Tuning a two-helix minibinder against ribosomal protein uL10

The target is large ribosomal subunit protein uL10 from Cupriavidus metallidurans. Every structure and every effect on binding described here is computed, not measured.

Target sequence: MPLNIEDKKAVVAEVSAQVAKAQTIVVAEYRGITVGDLTKLRATARTQGVYLRVLKNTLARRAVEGTPFAGLAEQMTGPLIYGISEDAVSSAKVLNDFAKTNDKLVLRAGSYNGNVLDAGAVKALASIPSRDELIAQLLGVMQAPVSGFARLLAAVAAKKAEGAPAEAEAPAA

Starting design: DFELMRFIAENREYTRKIERLRRDVKSGAHSIDEDIRKAAALRRELGSLMARNARFIREEARRRANQ

The binder has 67 residues, and every residue mentioned with a higher number belongs to the target. Its two helices lie along a helical stretch of the target, from R131 to K160. In the first helix, L4, M5, F7 and I8 cover target L134 and L138, while I18 rests against G148, F149 and L152. The second helix runs back alongside, setting L46 on P145, V146 and F149. Salt bridges flank this largely hydrophobic strip, reaching R131 and D132 at one end and K159 at the other.

Each step mutates the current lead, meaning the best design so far, which at first is the starting design.

Step 1. D35F/R43W replaces an aspartate paired with target K159 and an arginine resting on F149. The change is predicted to leave an equally good binder, and it is set aside. F35 now touches V156, and W43 stays on F149. New hydrophobic contact may simply offset the lost salt bridge.

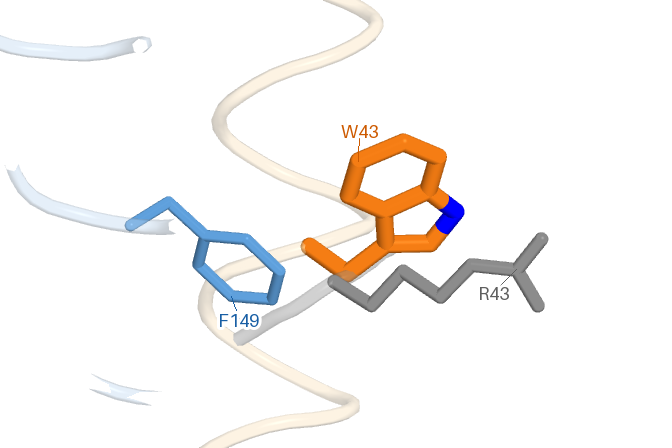
R43W beside target F149, with the old side chain gray, the new one orange and the target's residues blue. These views use one predicted model apiece and draw its polar contacts as dashes; the text counts only contacts that most of the models share.

Step 2. R22Y/I36E changes an arginine lying against target R151 and L152, and an isoleucine that only grazes V156 and K160. In the model, the pair appears beneficial to binding, and it becomes the current lead. Y22 contacts R151, L152 and A155, while E36 forms a salt bridge with K160. Relief of the repulsion between two arginines is a plausible cause, though neither mutation is tested alone.

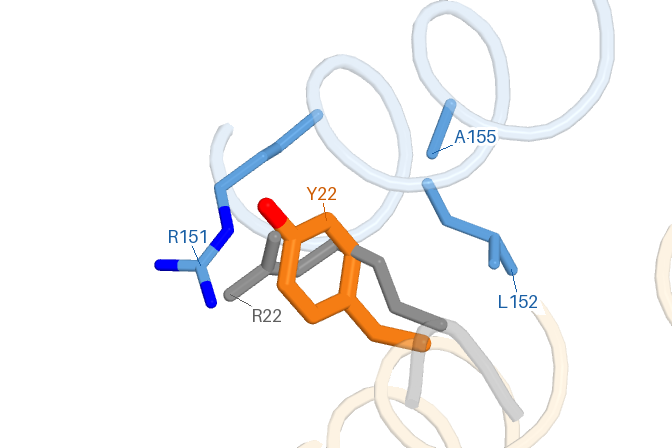
R22Y with target R151, L152 and A155.

Step 3. I8V/R12Y alters an isoleucine nestled among target L134, Q137 and L138, and an arginine on V141. According to the prediction, this variant binds far worse than the current lead, so it is dropped. The binder cannot be placed reliably, leaving its new contacts unknown. Valine may underfill the space at position 8, but the two effects cannot be separated here.

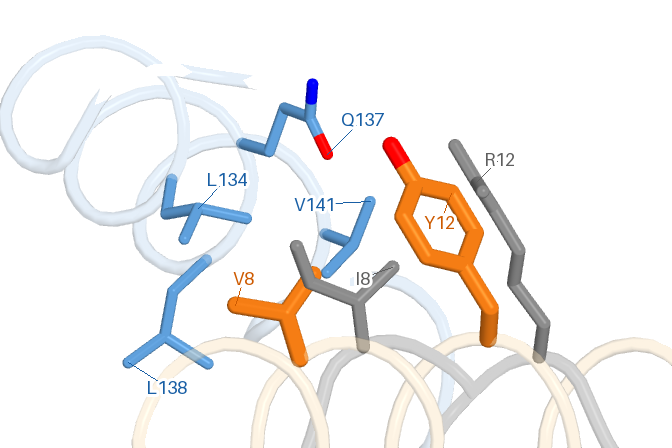
I8V/R12Y with target L134, Q137, L138 and V141.

Step 4. I18A/N53T trims the isoleucine on target G148, F149 and L152 and replaces an asparagine on M142. When both enter the current lead, predicted binding declines, and they are discarded. A18 hardly reaches its former partners, whereas T53 keeps M142 and adds L138. Lost hydrophobic packing at position 18 is therefore the likelier cause.

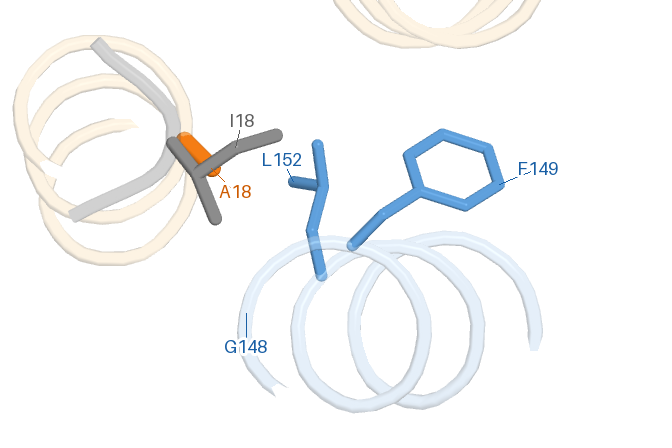
I18A with target G148, F149 and L152.

Step 5. Y14F removes the hydroxyl from a tyrosine lying on target P145. Modelled against the target, the variant shows essentially no change in affinity and is not kept. F14 sits on the same proline, which suggests that the hydroxyl neither contributes nor costs much.

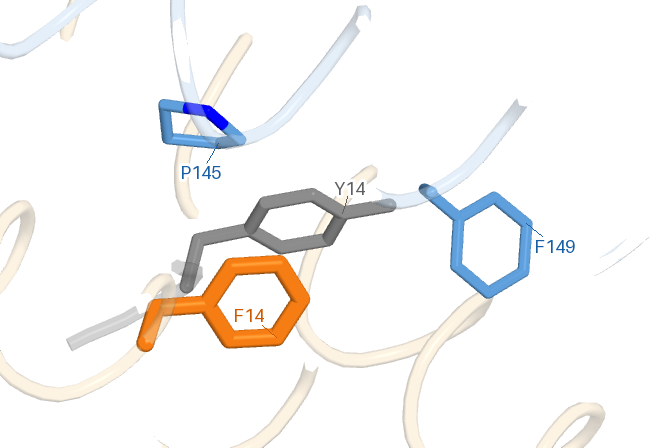
Y14F with target P145 and F149.

Step 6. Here H30N/I57F is examined, changing a loop histidine whose backbone hydrogen-bonds to target K159 and an isoleucine on L139 and M142. Predicted binding is largely unaffected, so the current lead stands. N30 keeps the backbone bond and adds one to E167, while F57 extends to I135 and L138. Contacts lost by binder L4, T15 and V25 may cancel these additions.

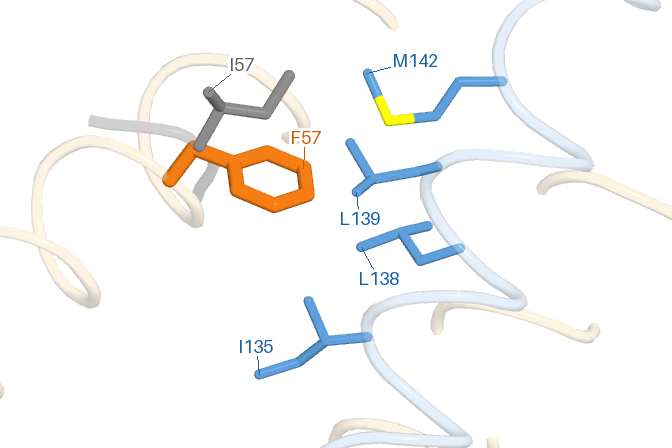
I57F with target I135, L138, L139 and M142.

Step 7. L42V/L46W changes two leucines that touch target F149, with L46 also covering P145 and V146. The pair is predicted to leave a weaker binder and is rejected. No dependable bound arrangement emerges. Tryptophan may be too bulky for position 46, although shortening residue 42 could also contribute.

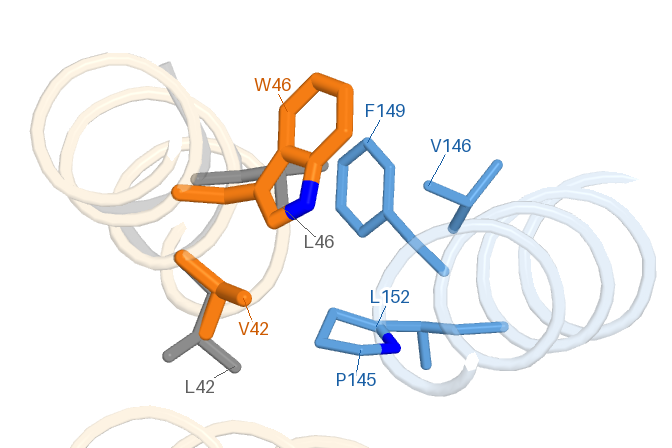
L42V/L46W with target P145, V146, F149 and L152.

Step 8. E36W puts a large aromatic side chain in place of the glutamate paired with target K160. It appears inconsequential for modelled binding, and E36 stays. W36 gives up the salt bridge and spreads over L153, V156, A157, A170 and P171. Either the two kinds of contact are worth about the same, or this position contributes little.

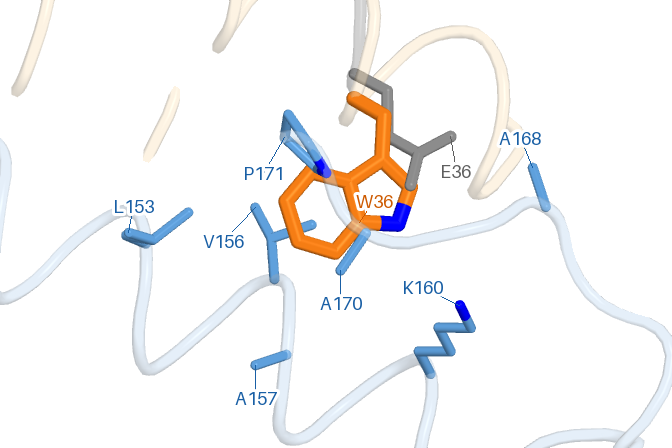
E36W with target L153, V156, A157, K160 and nearby residues.

Step 9. Y14L exchanges the ring on target P145 for a smaller aliphatic side chain. The prediction has this variant binding better than the current lead, which it replaces. L14 still touches P145, and binder I18 now reaches it too, while L49 loses it. Since phenylalanine makes no difference here, leucine's size or shape probably suits the space around the proline better than a ring does.

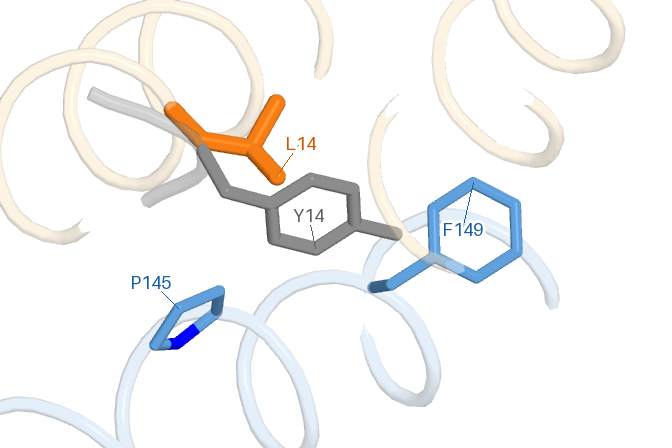
Y14L with target P145 and F149.

Step 10. R64V removes an arginine near the end of the second helix that pairs with target D132. With it in the current lead, predicted binding declines slightly, so R64 is retained. V64 makes no lasting contact with the target. The small cost fits a salt bridge at the rim of an interface, where water weakens the attraction between charges.

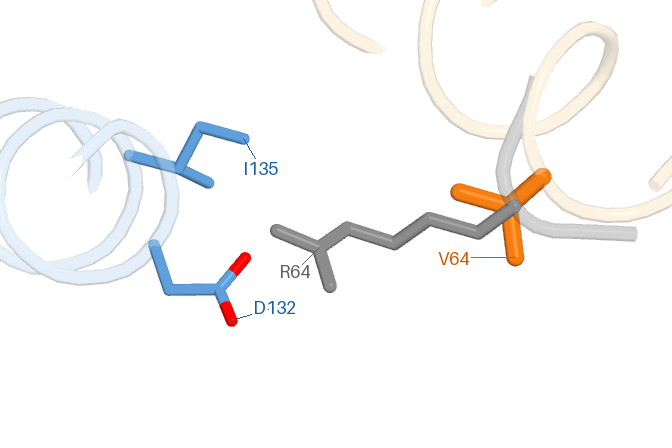
R64V with target D132 and I135.

Step 11. D1S/F7L/R43G changes an aspartate paired with target R131, a phenylalanine on L138 and an arginine on F149. The computed result is a gain in affinity, and all three are carried forward. S1 and G43 scarcely meet the target, L7 keeps L138, and binder L4 picks up I135 and L138. A smaller residue 7 may let the first helix settle more closely, but no single mutation can take the credit.

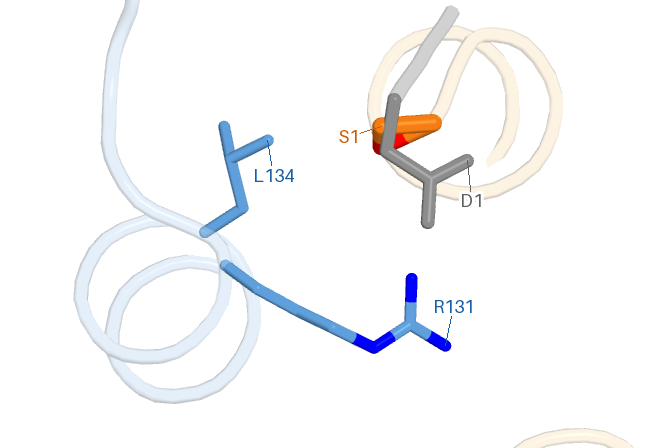
D1S with target R131 and L134.

Step 12. Next comes H30Y, at the loop residue that hydrogen-bonds to target K159 through its backbone. Predicted binding is essentially unaffected, and H30 remains. Y30 makes the same bond, as asparagine does, so the side chain probably matters little to this contact.

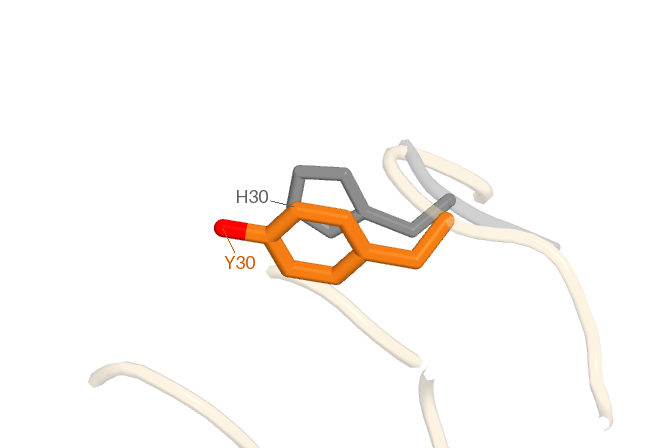
H30Y, with no target residue near enough to be drawn.

Step 13. L7Y/G28M/E60F alters a leucine on target L138, a loop glycine that just brushes K159, and a glutamate that pairs with R131 and touches I135. Together they leave a far weaker binder in the prediction and are dropped. The placement is too uncertain for contacts to explain why. Losing a flexible glycine could strain the turn between the helices, or either new ring could fit poorly.

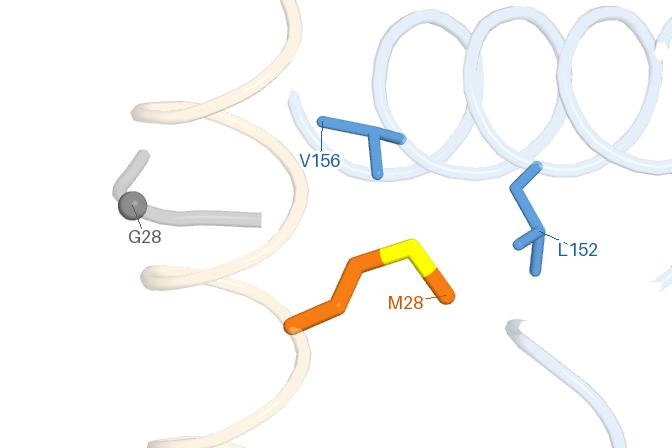
G28M with target L152 and V156, the old binder superimposed on the new pose.

Step 14. I18F enlarges the isoleucine seated among target P145, G148, F149 and L152. It appears detrimental to predicted binding, though with some doubt, and I18 is kept. F18 touches the same residues, so the contacts alone give no clear reason. Taken with the alanine variant, the result suggests a site best filled by a medium-sized side chain.

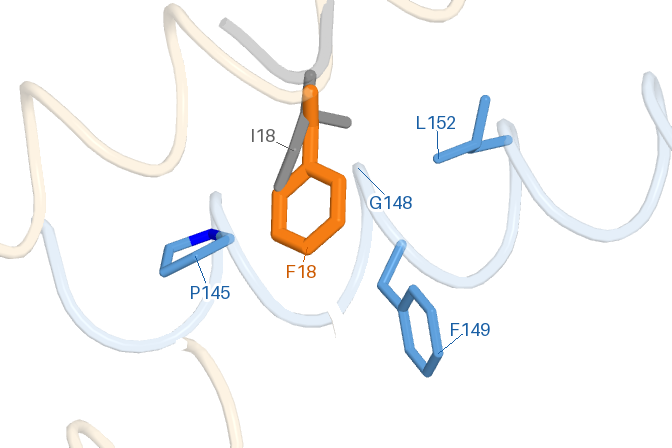
I18F with target P145, G148, F149 and L152.

Step 15. R63E reverses the charge of an arginine that sits close to target R131. According to the prediction, the variant binds much as the current lead does, and it is not adopted. E63 removes the like-charge pairing but makes only glancing contact with R131. The repulsion may be mild to begin with at this end of the helix.

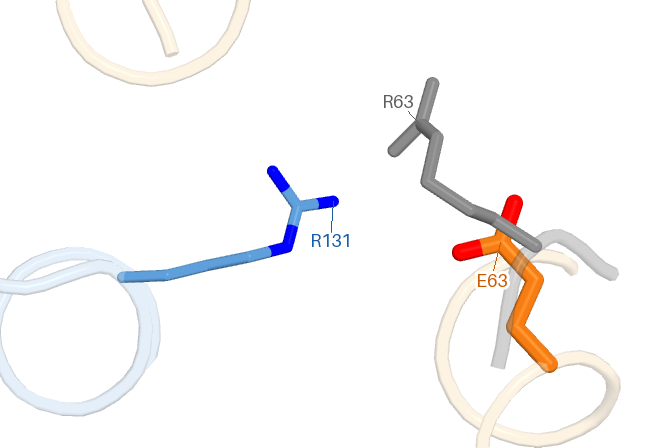
R63E with target R131.

Step 16. H30Y/A41R/I57L changes the loop histidine bonded to target K159, an alanine with no regular target partner, and an isoleucine on M142. When these are introduced, computed binding holds steady, and the current lead is unchanged. Y30 keeps the backbone bond, R41 finds no partner, and L57 adds L138 and L139. As with phenylalanine, wider contact from position 57 seems to bring no net benefit.

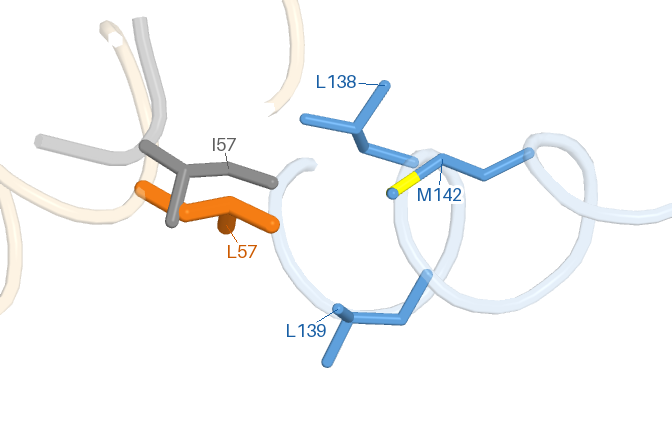
I57L with target L138, L139 and M142.

Step 17. R12Y/G43W/E60V replaces an arginine on target V141, a glycine almost out of reach of F149, and the glutamate on R131 and I135. The model finds no real change in affinity, and the variant is set aside. Y12 lies on V141, W43 reaches F149, and V60 keeps I135 without the salt bridge. Tolerance of R12Y here points to I8V as the likelier problem in step 3, although the surrounding sequence differs.

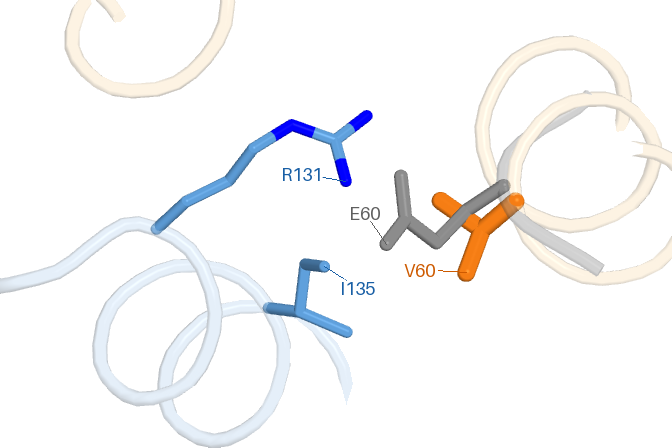
E60V with target R131 and I135, the old binder superimposed on the new pose.

Step 18. Here L4V/Y22G shortens a leucine on target L134, I135 and L138 and removes the ring lying on R151, L152 and A155. Predicted binding is about the same, and neither mutation is kept. V4 retains the leucine's partners, while G22 only skims L152. The ring thus seems dispensable, suggesting that any benefit at this position in step 2 comes from removing arginine.

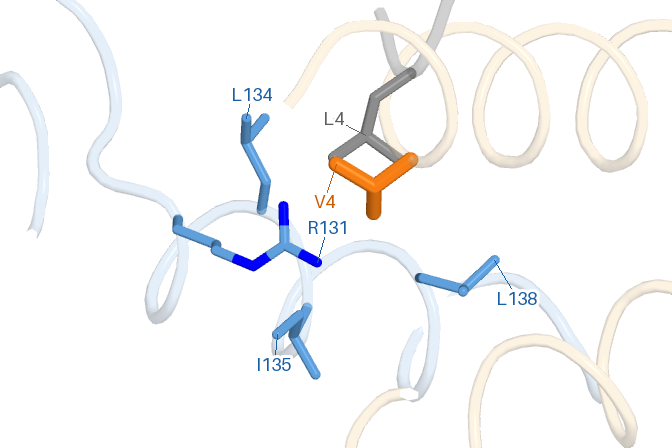
L4V with target R131, L134, I135 and L138.

Step 19. N11L/H30W/L46Y changes an asparagine on target V141 and M142, the loop histidine at K159, and the leucine on P145, V146 and F149. The combination is predicted to leave a much weaker binder and is rejected. W30 keeps the backbone bond, but L11 loses M142, Y46 loses F149, and binder L14 comes away from P145. As in step 7, an aromatic residue 46 is a suspect, though neither step isolates it.

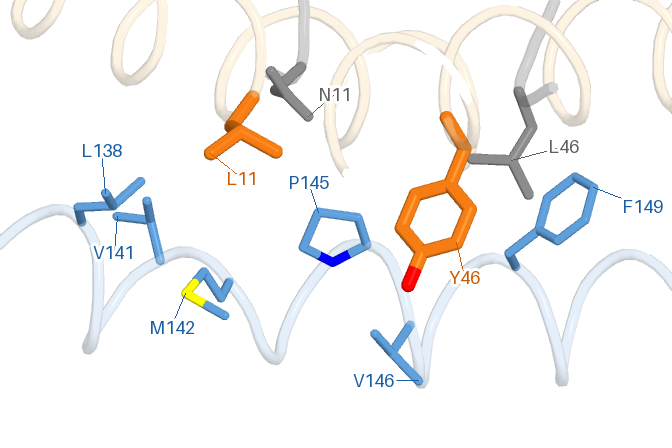
N11L/L46Y with target L138, V141, M142, P145, V146 and F149.

The best design overall is the lead from step 11, carrying D1S/F7L/Y14L/R22Y/I36E/R43G. It is predicted to bind far better than the starting design, and its interface is modelled with moderate confidence.

Final design: SFELMRLIAENRELTRKIERLYRDVKSGAHSIDEDERKAAALGRELGSLMARNARFIREEARRRANQ

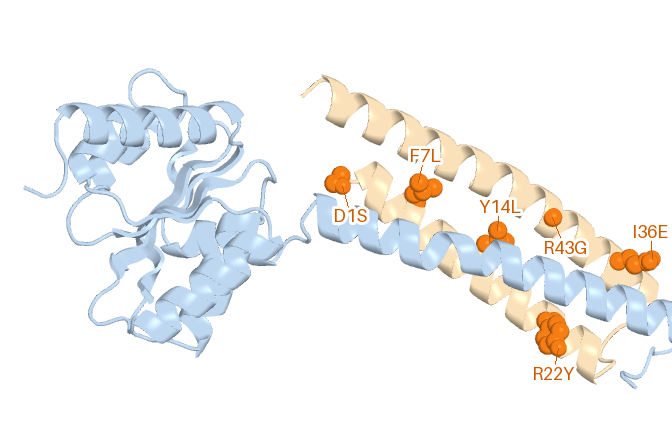
The whole final complex, with the target pale blue, the binder pale orange and the side chains that differ from the start as orange spheres.

Against this target, the predictions favor medium-sized aliphatic side chains along the hydrophobic strip. Binder L14, I18 and L46 carry the centre, around target P145, V146, F149 and L152, while L4, L7 and I8 cover the patch around L134 and L138. Leucine at position 14 has the most direct support, because its predicted gain comes from a single mutation.

At the edges, the predictions favor an uncharged residue 22 beside target R151 and, slightly, an arginine at 64 to pair with D132. The salt bridges from binder positions 35, 36 and 60 appear exchangeable for hydrophobic contact, and positions 30, 43 and 57 accept several side chains.

The changes to avoid are shrinking or enlarging I18, placing a large aromatic at 46, shortening I8, and combining L7Y/G28M/E60F. Most of these warnings rest on variants with several mutations, so they remain inferences. Overall, the predictions favor a close fit at the centre over added bulk or extra contacts at the rim.